Scientist: The target is a DUF4365 domain-containing protein from Nitrospiraceae, and the site lies across its helices. Its sequence is: MRSHTTHPLAAYSPDPALALRREMLVTSLFKYVAEIQEIEDGYAFKFRRSELLILRIADYIVFEDQHSPQLMFVLVSEPNDGVVWLQVRGSESEKEHIRTAYMPHKMCARPPA

The starting binder is an antibody Fv, with heavy chain (HC) and light chain (LC) each numbered sequentially: VH: QVQLQESGPGLVKPSETLSLTCTVSGFSITGSKLHWVRQAPGKGLEWLGVINYKGNAAYNTPFTSRLTISVDTSKNQFSLKLSSVTAADTAVYYCARSRTGDGLHWGQGTLVTVSS VL: EIVLTQSPDFQSVTPKEKVTITCRASQSIFDELHWYQQKPDQSPKLLIKHASTLQSGIPSRFSGSGSGTDFTLTINSLEAEDAATYYCQQSLRTPYTFGQGTKLEIK

Computed backbone of the complex, before any changes:
């Protein structure tokens, strides 16, 4: 039986240490995102092809599997030395959460005047 | 010219609280991670914890019960309080800054001696 | 917690020789490994970030390599001013951790 968080609002009212840990992982990895595409049930994040980045994305998926078990994470490696994607997918209600959690710099920044 | 400057008392009595402030100049603390690291005389570097501009903090495991890091964004300062100190807490205390996954950029350090 | 183990702990070296310092991580940290030089009574100074990126103002005799769990700092043709203690540090996840240090001395 798979273990997961039973607190449904952990991502919304997180333990401050976990929130900071997630923020540091997200900002450190997602600085390499070249493009973001909205998809029907979430978002797709494009990365350049790099063995190190593929492995690092997989490591990040392991972290989030333990802390966001309600979400689906899909690593896509396009053929012929193509680009790499991380897709983060969920229900309609989770789509807004995904946007907030994985693009915090956009959500926290005010639009330019 | 980003600068980090530690300040606080150089001498603290056992069982009391060690209190330090790091003043940051040359940048806003928004977008940075602010760290405390210490080094006992003749010993290696020990990471104590980190805080962001929103006040979310994470601490090294041995310090979770004694250590508080806080930030005052209006003053471009962050601080450290370490309670119930002993002689083992005698060290040079450094504040440091990192950005997105980059290495640490260090202040000058301040020696704190815990002595009766 | 990610443990970093440096080797050697101490090395006495003749000027102009090549010096190699290793850092081994207890689990993969990809390229999230940084090297610092600390001279007596000074703050640590960042030499190399992300395993191999030499920082501005650091002499080209310094280089870093490795990924995953095994990392190397190399000093080609050691200078007397390179006598210092060297630390590796991982930034993949909190708690951030340092190697125990490698002290280089001049013979």
């Amino acid at each position: 039986m798979r273990s997961h968080t039973t607190h449904p609002l952990a991502a919304y009212s997180p333990d401050p240490a976990l929130a900071l840990r997630r923020e540091m992982l997200v900002t450190s990895l997602f600085k390499y995102v070249a493009e973001i595409q909205e998809i029907e049930d979430g978002y797709a994040f494009k990365f350049r092809r790099s063995e190190l980045l593929i492995l690092r994305i997989a490591d990040y998926i392991v972290f989030e599997d333990q802390h966001s078990p309600q979400l689906m994470f899909v690593l896509v490696s396009e053929p012929n030395d193509g680009v790499v994607w991380l897709q983060v997918r969920g229900s309609e209600s989770e789509k807004e959460h995904i946007r907030t959690a994985y693009m915090p710099h956009k959500m926290c920044a005010r639009p330019p005047a | 010219q980003v600068q980090l400057q530690e300040s606080g008392p150089g001498l603290v009595k056992p069982s009391e609280t060690l209190s330090l402030t790091c003043t940051v100049s040359g940048f806003s603390i928004t977008g940075s991670k602010l760290h405390w690291v210490r080094q006992a005389p003749g010993k290696g570097l020990e990471w104590l914890g980190v805080i962001n501009y929103k006040g979310n903090a994470a601490y090294n495991t041995p310090f979770t019960s004694r250590l508080t890091i806080s930030v005052d964004t209006s003053k471009n300062q962050f601080s450290l309080k370490l309670s119930s100190v002993t002689a083992a807490d005698t060290a040079v205390y450094y504040c440091a800054r990192s950005r997105t996954g980059d290495g640490l950029h260090w202040g000058q350090g301040t020696l704190v001696t815990v002595s009766s | 917690e990610i443990v970093l183990t440096q080797s050697p702990d101490f090395q006495s070296v003749t000027p102009k020789e090549k010096v190699t310092i290793t850092c081994r991580a207890s689990q993969s940290i990809f390229d999230e490994l940084h090297w610092y030089q600390q001279k007596p009574d000074q703050s640590p100074k960042l030499l190399i970030k992300h395993a191999s990126t030499l920082q501005s103002g650091i002499p080209s005799r310094f280089s870093g390599s490795g990924s995953g769990t095994d990392f190397t700092l190399t000093i080609n043709s050691l200078e007397a001013e390179d006598a210092a203690t060297y630390y590796c540090q991982q930034s993949l996840r909190t708690p951030y951790t340092f190697g125990q240090g490698t002290k280089l001395e001049i013979k």

Colleague: The site mixes hydrophobic residues, such as Leu20, Met24 and Leu52, with charged ones, including Arg21, Glu23, Lys31, Arg56 and Asp59. All structures and binding outcomes here are computed, not measured.

Scientist: Is the LC Phe30→Ile candidate a weaker or stronger partner for the target?

Colleague: Weaker, the prediction suggests. In CDR-L1, Phe30 rests against target Leu52, Leu55, Arg56 and Asp59. Isoleucine may cover that patch less well than a flat ring, but the candidate has no reliable pose to inspect. The start remains the current lead.

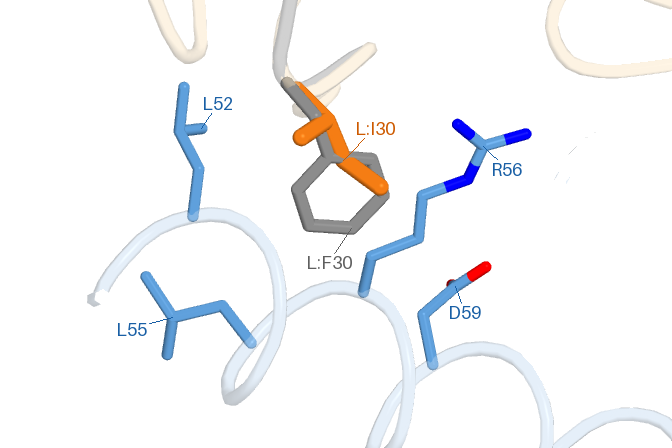
LC Phe30→Ile overlaid on the earlier pose, with the old side chain gray, the new one orange, and target Leu52, Leu55, Arg56 and Asp59 blue. The close-ups each come from a single predicted structure, whose polar contacts are dashed; the text goes by what most predictions agree on, which may be fewer bonds.

Scientist: Is LC Arg93→His predicted to be the better binder?

Colleague: No, it is predicted worse and is dropped. Arg93, in CDR-L3, forms a salt bridge with target Asp59, though it sits near the like charge of target Arg21. Mostly neutral histidine probably gives up that bridge, but its placement is uncertain.

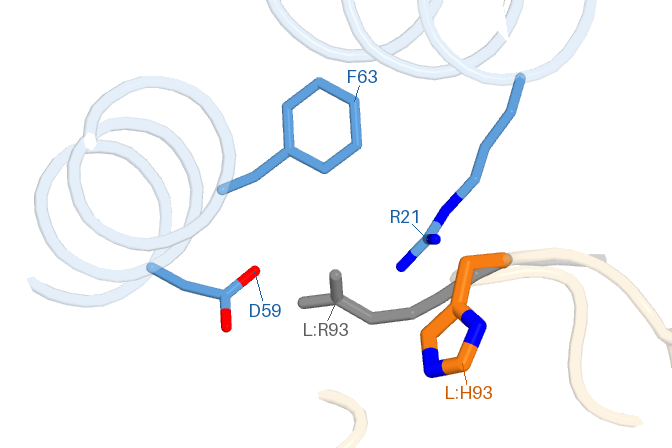
LC Arg93→His on the earlier pose, near target Arg21, Asp59 and Phe63.

Scientist: Would HC Thr100→Asn be preferred over the current lead?

Colleague: Yes, it is expected to bind better and becomes the current lead. Either residue at this CDR-H3 position makes a backbone hydrogen bond with target Lys31. Elsewhere, HC Asn56 gains contact with target Pro16, while HC Ala58 leaves target Ala17 and LC Phe30 leaves target Leu52. These shifts don't clearly explain the gain.

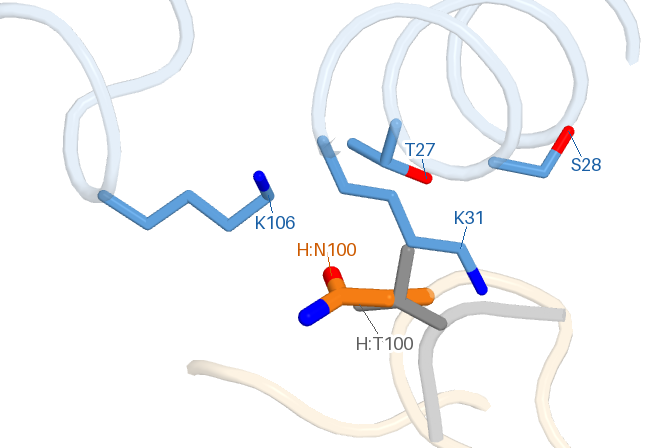
HC Thr100→Asn beside target Thr27, Ser28 and Lys31.

Scientist: How does LC Phe30→Ser alter the interaction?

Colleague: The modelled interaction is greatly diminished, so phenylalanine stays. No dependable pose emerges, but small, polar serine presumably cannot replace the ring against target Leu55, Arg56 and Asp59.

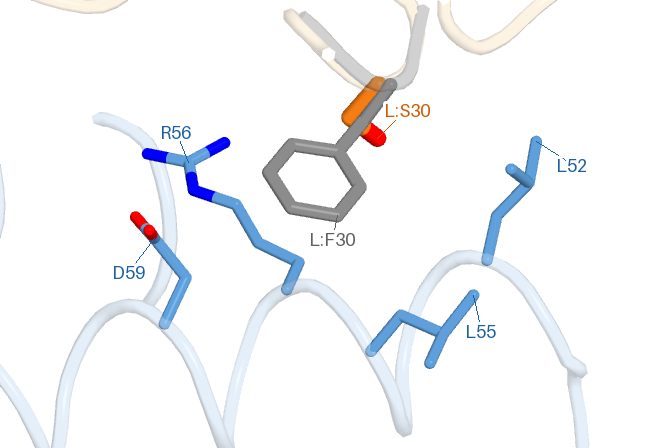
LC Phe30→Ser on the earlier pose, with target Leu52, Leu55, Arg56 and Asp59.

Scientist: Does LC Arg93→Asp gain or lose affinity?

Colleague: It gains predicted affinity and is carried forward. Arginine's salt bridge to target Asp59 gives way to an aspartate that lies against target Arg21 and pairs with its charge. HC Asn100 also picks up packing with target Lys31. With both charges nearby on the target, Arg21 seems the better partner, and histidine would pair strongly with neither.

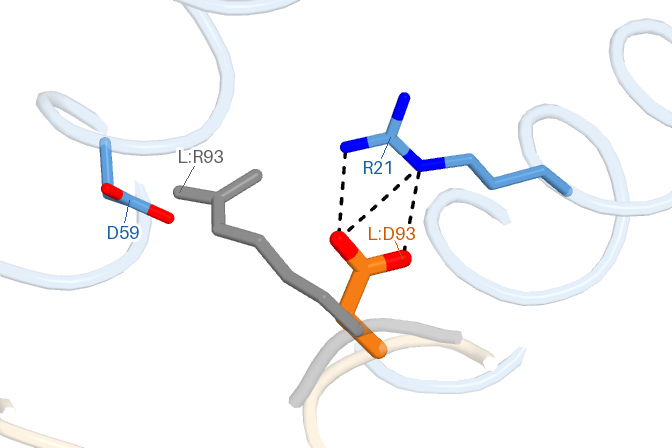
LC Arg93→Asp with target Arg21 and Asp59.

Scientist: If the binder carried HC Ala58→Leu + LC Glu32→Thr, would binding get stronger?

Colleague: Yes, it is predicted to, making this the current lead. In CDR-H2, alanine at most touches target Ala17, whereas leucine also reaches Arg21. In CDR-L1, threonine surrenders glutamate's salt bridge and most of its contact with target Arg56. LC Asp93 adds contact with target Leu25. The extra packing may outweigh the lost bridge, but neither change can be credited alone.

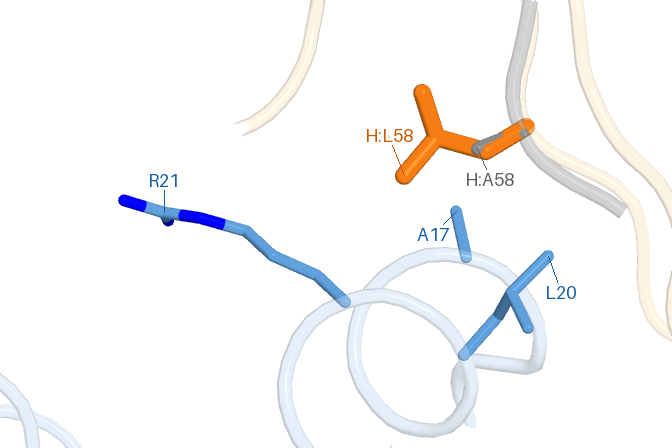
HC Ala58→Leu beside target Ala17, Leu20 and Arg21.

Scientist: Does HC Asn56→Lys + LC Ser91→Asn make a weaker or stronger partner?

Colleague: Far weaker, as modelled, so neither is kept. HC Asn56 lies against target Pro16, while LC Ser91 only grazes target Ser28. Added charge or bulk could be unwelcome, but without a trustworthy pose the cause stays open.

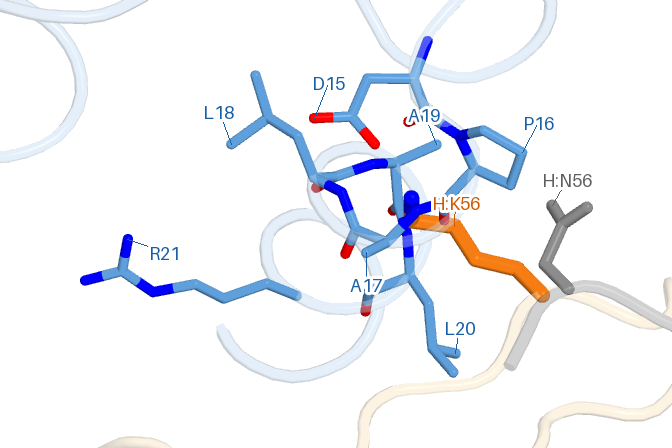
HC Asn56→Lys on the earlier pose, near target Asp15, Pro16 and Ala17.

Scientist: Is HC Asn52→Tyr predicted to bind better?

Colleague: No, far worse, and asparagine stays. This CDR-H2 residue sits against target Leu20 and hydrogen-bonds to Glu23. A bulky ring may not fit where the compact amide does both jobs, although the candidate cannot be placed with confidence.

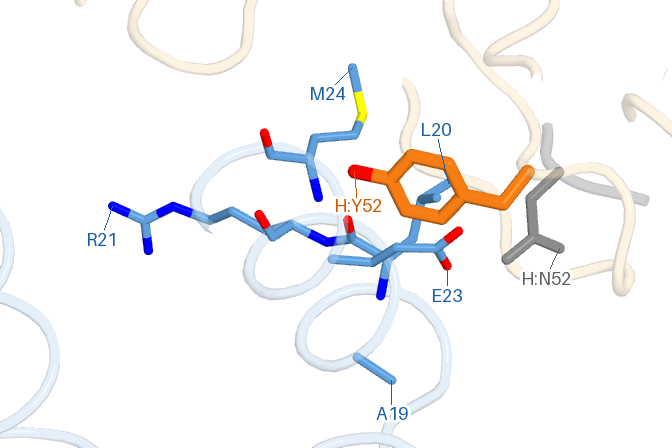
HC Asn52→Tyr on the earlier pose, near target Leu20, Glu23 and Met24.

Scientist: Would LC Phe30→Trp + LC Thr94→Gln be preferred for engaging the target?

Colleague: No, the current lead is computed to bind far better. There, Phe30 again reaches target Leu52; tryptophan misses it while keeping Leu55, Arg56 and Asp59. Glutamine loses threonine's packing with target Met24 and just brushes Arg21. Elsewhere, contacts with target Leu25 and Thr27 disappear, though HC Leu58 gains target Leu20. Either change could be responsible.

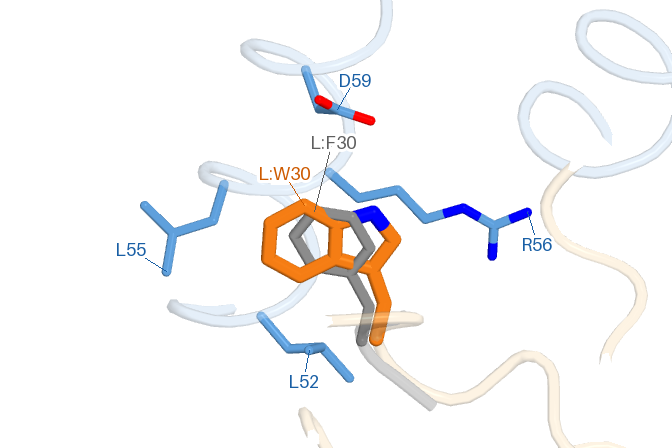
LC Phe30→Trp with target Leu52, Leu55, Arg56 and Asp59.

Scientist: What does HC Thr30→Ser + LC Phe30→Leu do to the interaction?

Colleague: It sharply weakens the predicted interaction, so both are set aside. HC position 30 has no stable target contact either way. LC Leu30 keeps target Leu52 and Arg56 but trades Leu55 and Asp59 for Tyr32 and Leu53. The LC gains other contacts, while HC Lys33 loses packing with target Met24, and HC Asn100 with target Thr27 and Lys31. That suggests the binder shifts at the HC's expense.

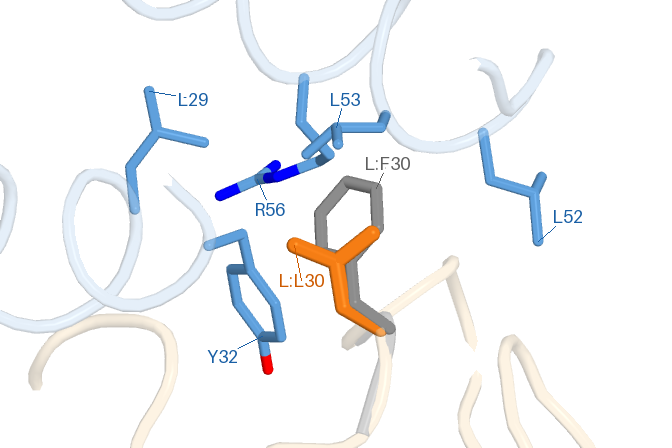
LC Phe30→Leu, with the old binder overlaid on the new pose, near target Tyr32, Leu52, Leu53 and Arg56.

Scientist: Tell me whether HC Asn100→Lys gains or loses affinity.

Colleague: Neither; predicted affinity is about the same, and asparagine is retained. Both residues lie against target Thr27 and Lys31 and make the backbone hydrogen bond to Lys31, which may explain the tolerance. Threonine makes that bond too, so the bond alone doesn't account for the ranking.

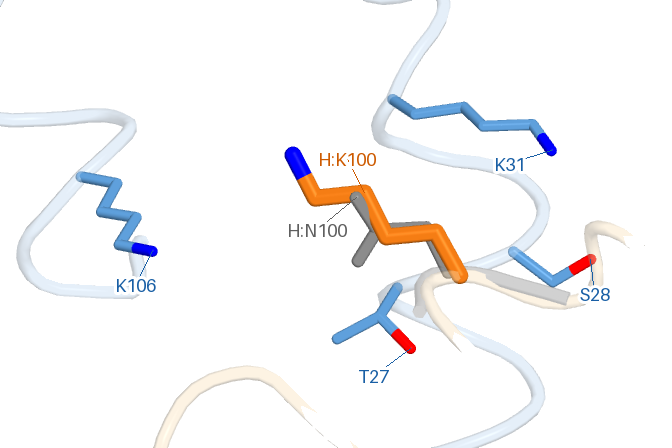
HC Asn100→Lys beside target Thr27, Ser28 and Lys31.

Scientist: With LC Phe30→Gln, would binding get stronger?

Colleague: No, it is expected to weaken greatly, so the current lead stands. Glutamine touches target Arg56 and hydrogen-bonds to Asp59, but loses the ring's contacts with Leu52 and Leu55. LC Thr32 gains target Arg56, while LC Asp93 loses target Leu25. A new polar bond apparently cannot repay the missing hydrophobic packing.

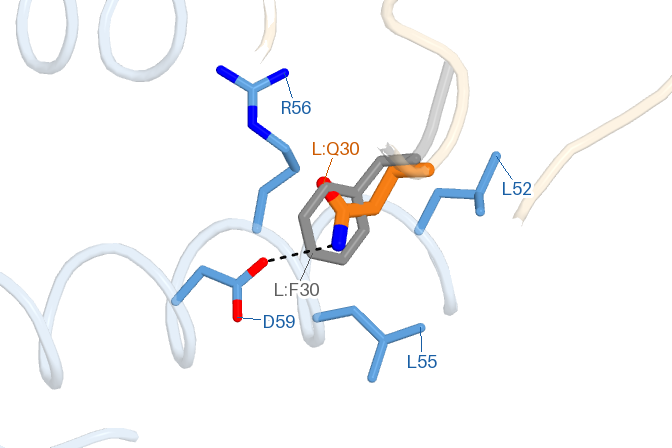
LC Phe30→Gln with target Leu52, Leu55, Arg56 and Asp59.

Scientist: Is HC Gly101→Pro + LC Asp31→Ser a weaker or stronger partner?

Colleague: Much weaker in the prediction, and it is dropped. Glycine only skims target Ser28 and Lys31. Proline presses against target Thr27 and Ser28, but neighbouring HC Asn100 loses its hydrogen bond and packing with target Lys31. Target Leu52 loses most of its contact with LC position 31, and its packing with LC Ser67. Rigid proline may distort CDR-H3, though the two changes aren't separated.

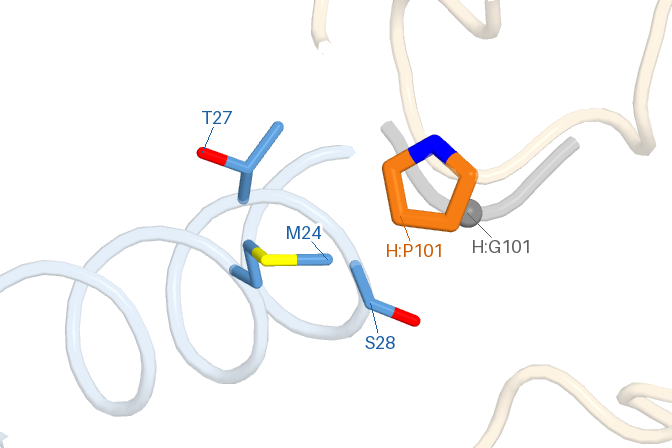
HC Gly101→Pro near target Met24, Thr27 and Ser28.

Scientist: Is LC Phe30→Leu alone predicted to be the better binder?

Colleague: No, it is predicted far worse, so phenylalanine remains. Leucine again moves from target Leu55 and Asp59 to Tyr32 and Leu53. Despite new LC hydrogen bonds, the same HC packing with target Met24, Thr27 and Lys31 is lost. This change is therefore enough for a large drop without HC Thr30→Ser.

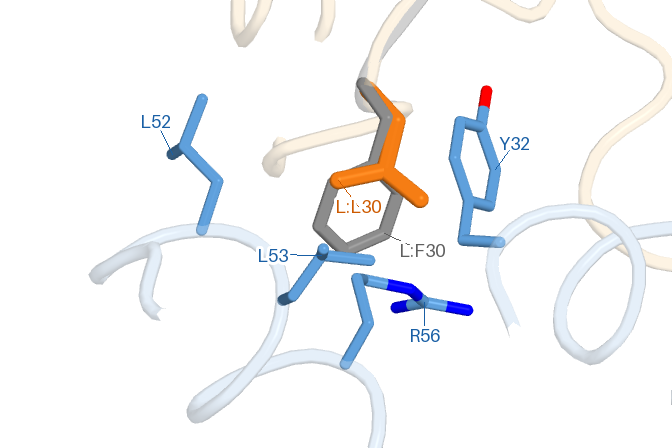
LC Phe30→Leu, with the old binder superposed on the new pose, beside target Tyr32, Leu52, Leu53 and Arg56.

Scientist: Would HC Leu104→Phe be preferred over the current lead?

Colleague: No, their modelled binding is comparable, and leucine stays. Neither residue at this CDR-H3 position consistently touches the target, so the ring probably has little to add.

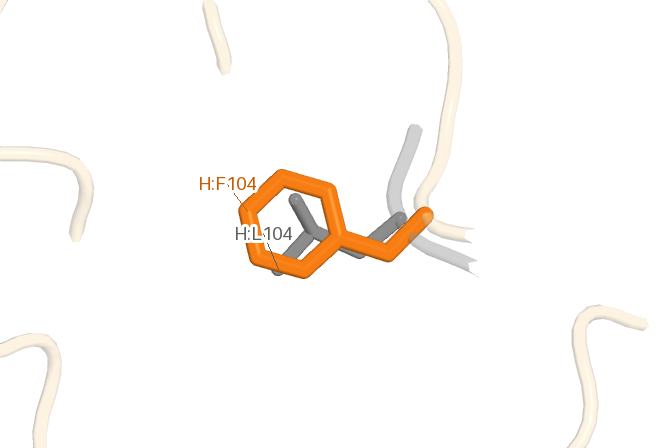
HC Leu104→Phe, with no target residue close enough to draw.

Scientist: Which design is best overall?

Colleague: The one carrying HC Ala58→Leu + HC Thr100→Asn + LC Glu32→Thr + LC Arg93→Asp. It is predicted to bind far better than the start, with a confidently modelled interface. Its sequence is: VH: QVQLQESGPGLVKPSETLSLTCTVSGFSITGSKLHWVRQAPGKGLEWLGVINYKGNALYNTPFTSRLTISVDTSKNQFSLKLSSVTAADTAVYYCARSRNGDGLHWGQGTLVTVSS VL: EIVLTQSPDFQSVTPKEKVTITCRASQSIFDTLHWYQQKPDQSPKLLIKHASTLQSGIPSRFSGSGSGTDFTLTINSLEAEDAATYYCQQSLDTPYTFGQGTKLEIK

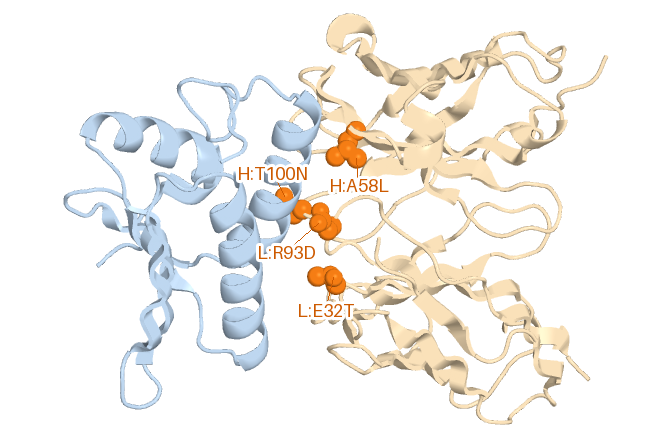
The final complex, with the target pale blue, the binder pale orange, and side chains that differ from the start as orange spheres.

Scientist: What does this target want from a binder?

Colleague: The predictions favor phenylalanine at LC 30, spanning target Leu52, Leu55, Arg56 and Asp59, and aspartate at LC 93, facing target Arg21. They favor a compact amide at HC 52 beside target Leu20 and Glu23, and asparagine or lysine at HC 100 against target Thr27 and Lys31. Hydrophobic leucine at HC 58 is favored in combination with threonine at LC 32.

Other contacts support the modelled interface without being varied individually. HC Lys33, HC Val50, LC Thr94 and LC Tyr96 surround target Met24, while HC Lys33 and HC Asp102 form salt bridges with target Glu23 and Lys31, respectively.

The predictions disfavor every replacement tried for LC Phe30, even hydrophobic ones, along with tyrosine at HC 52 and histidine at LC 93. They also caution against changes that add local contacts while loosening the hold on target Met24 or Lys31.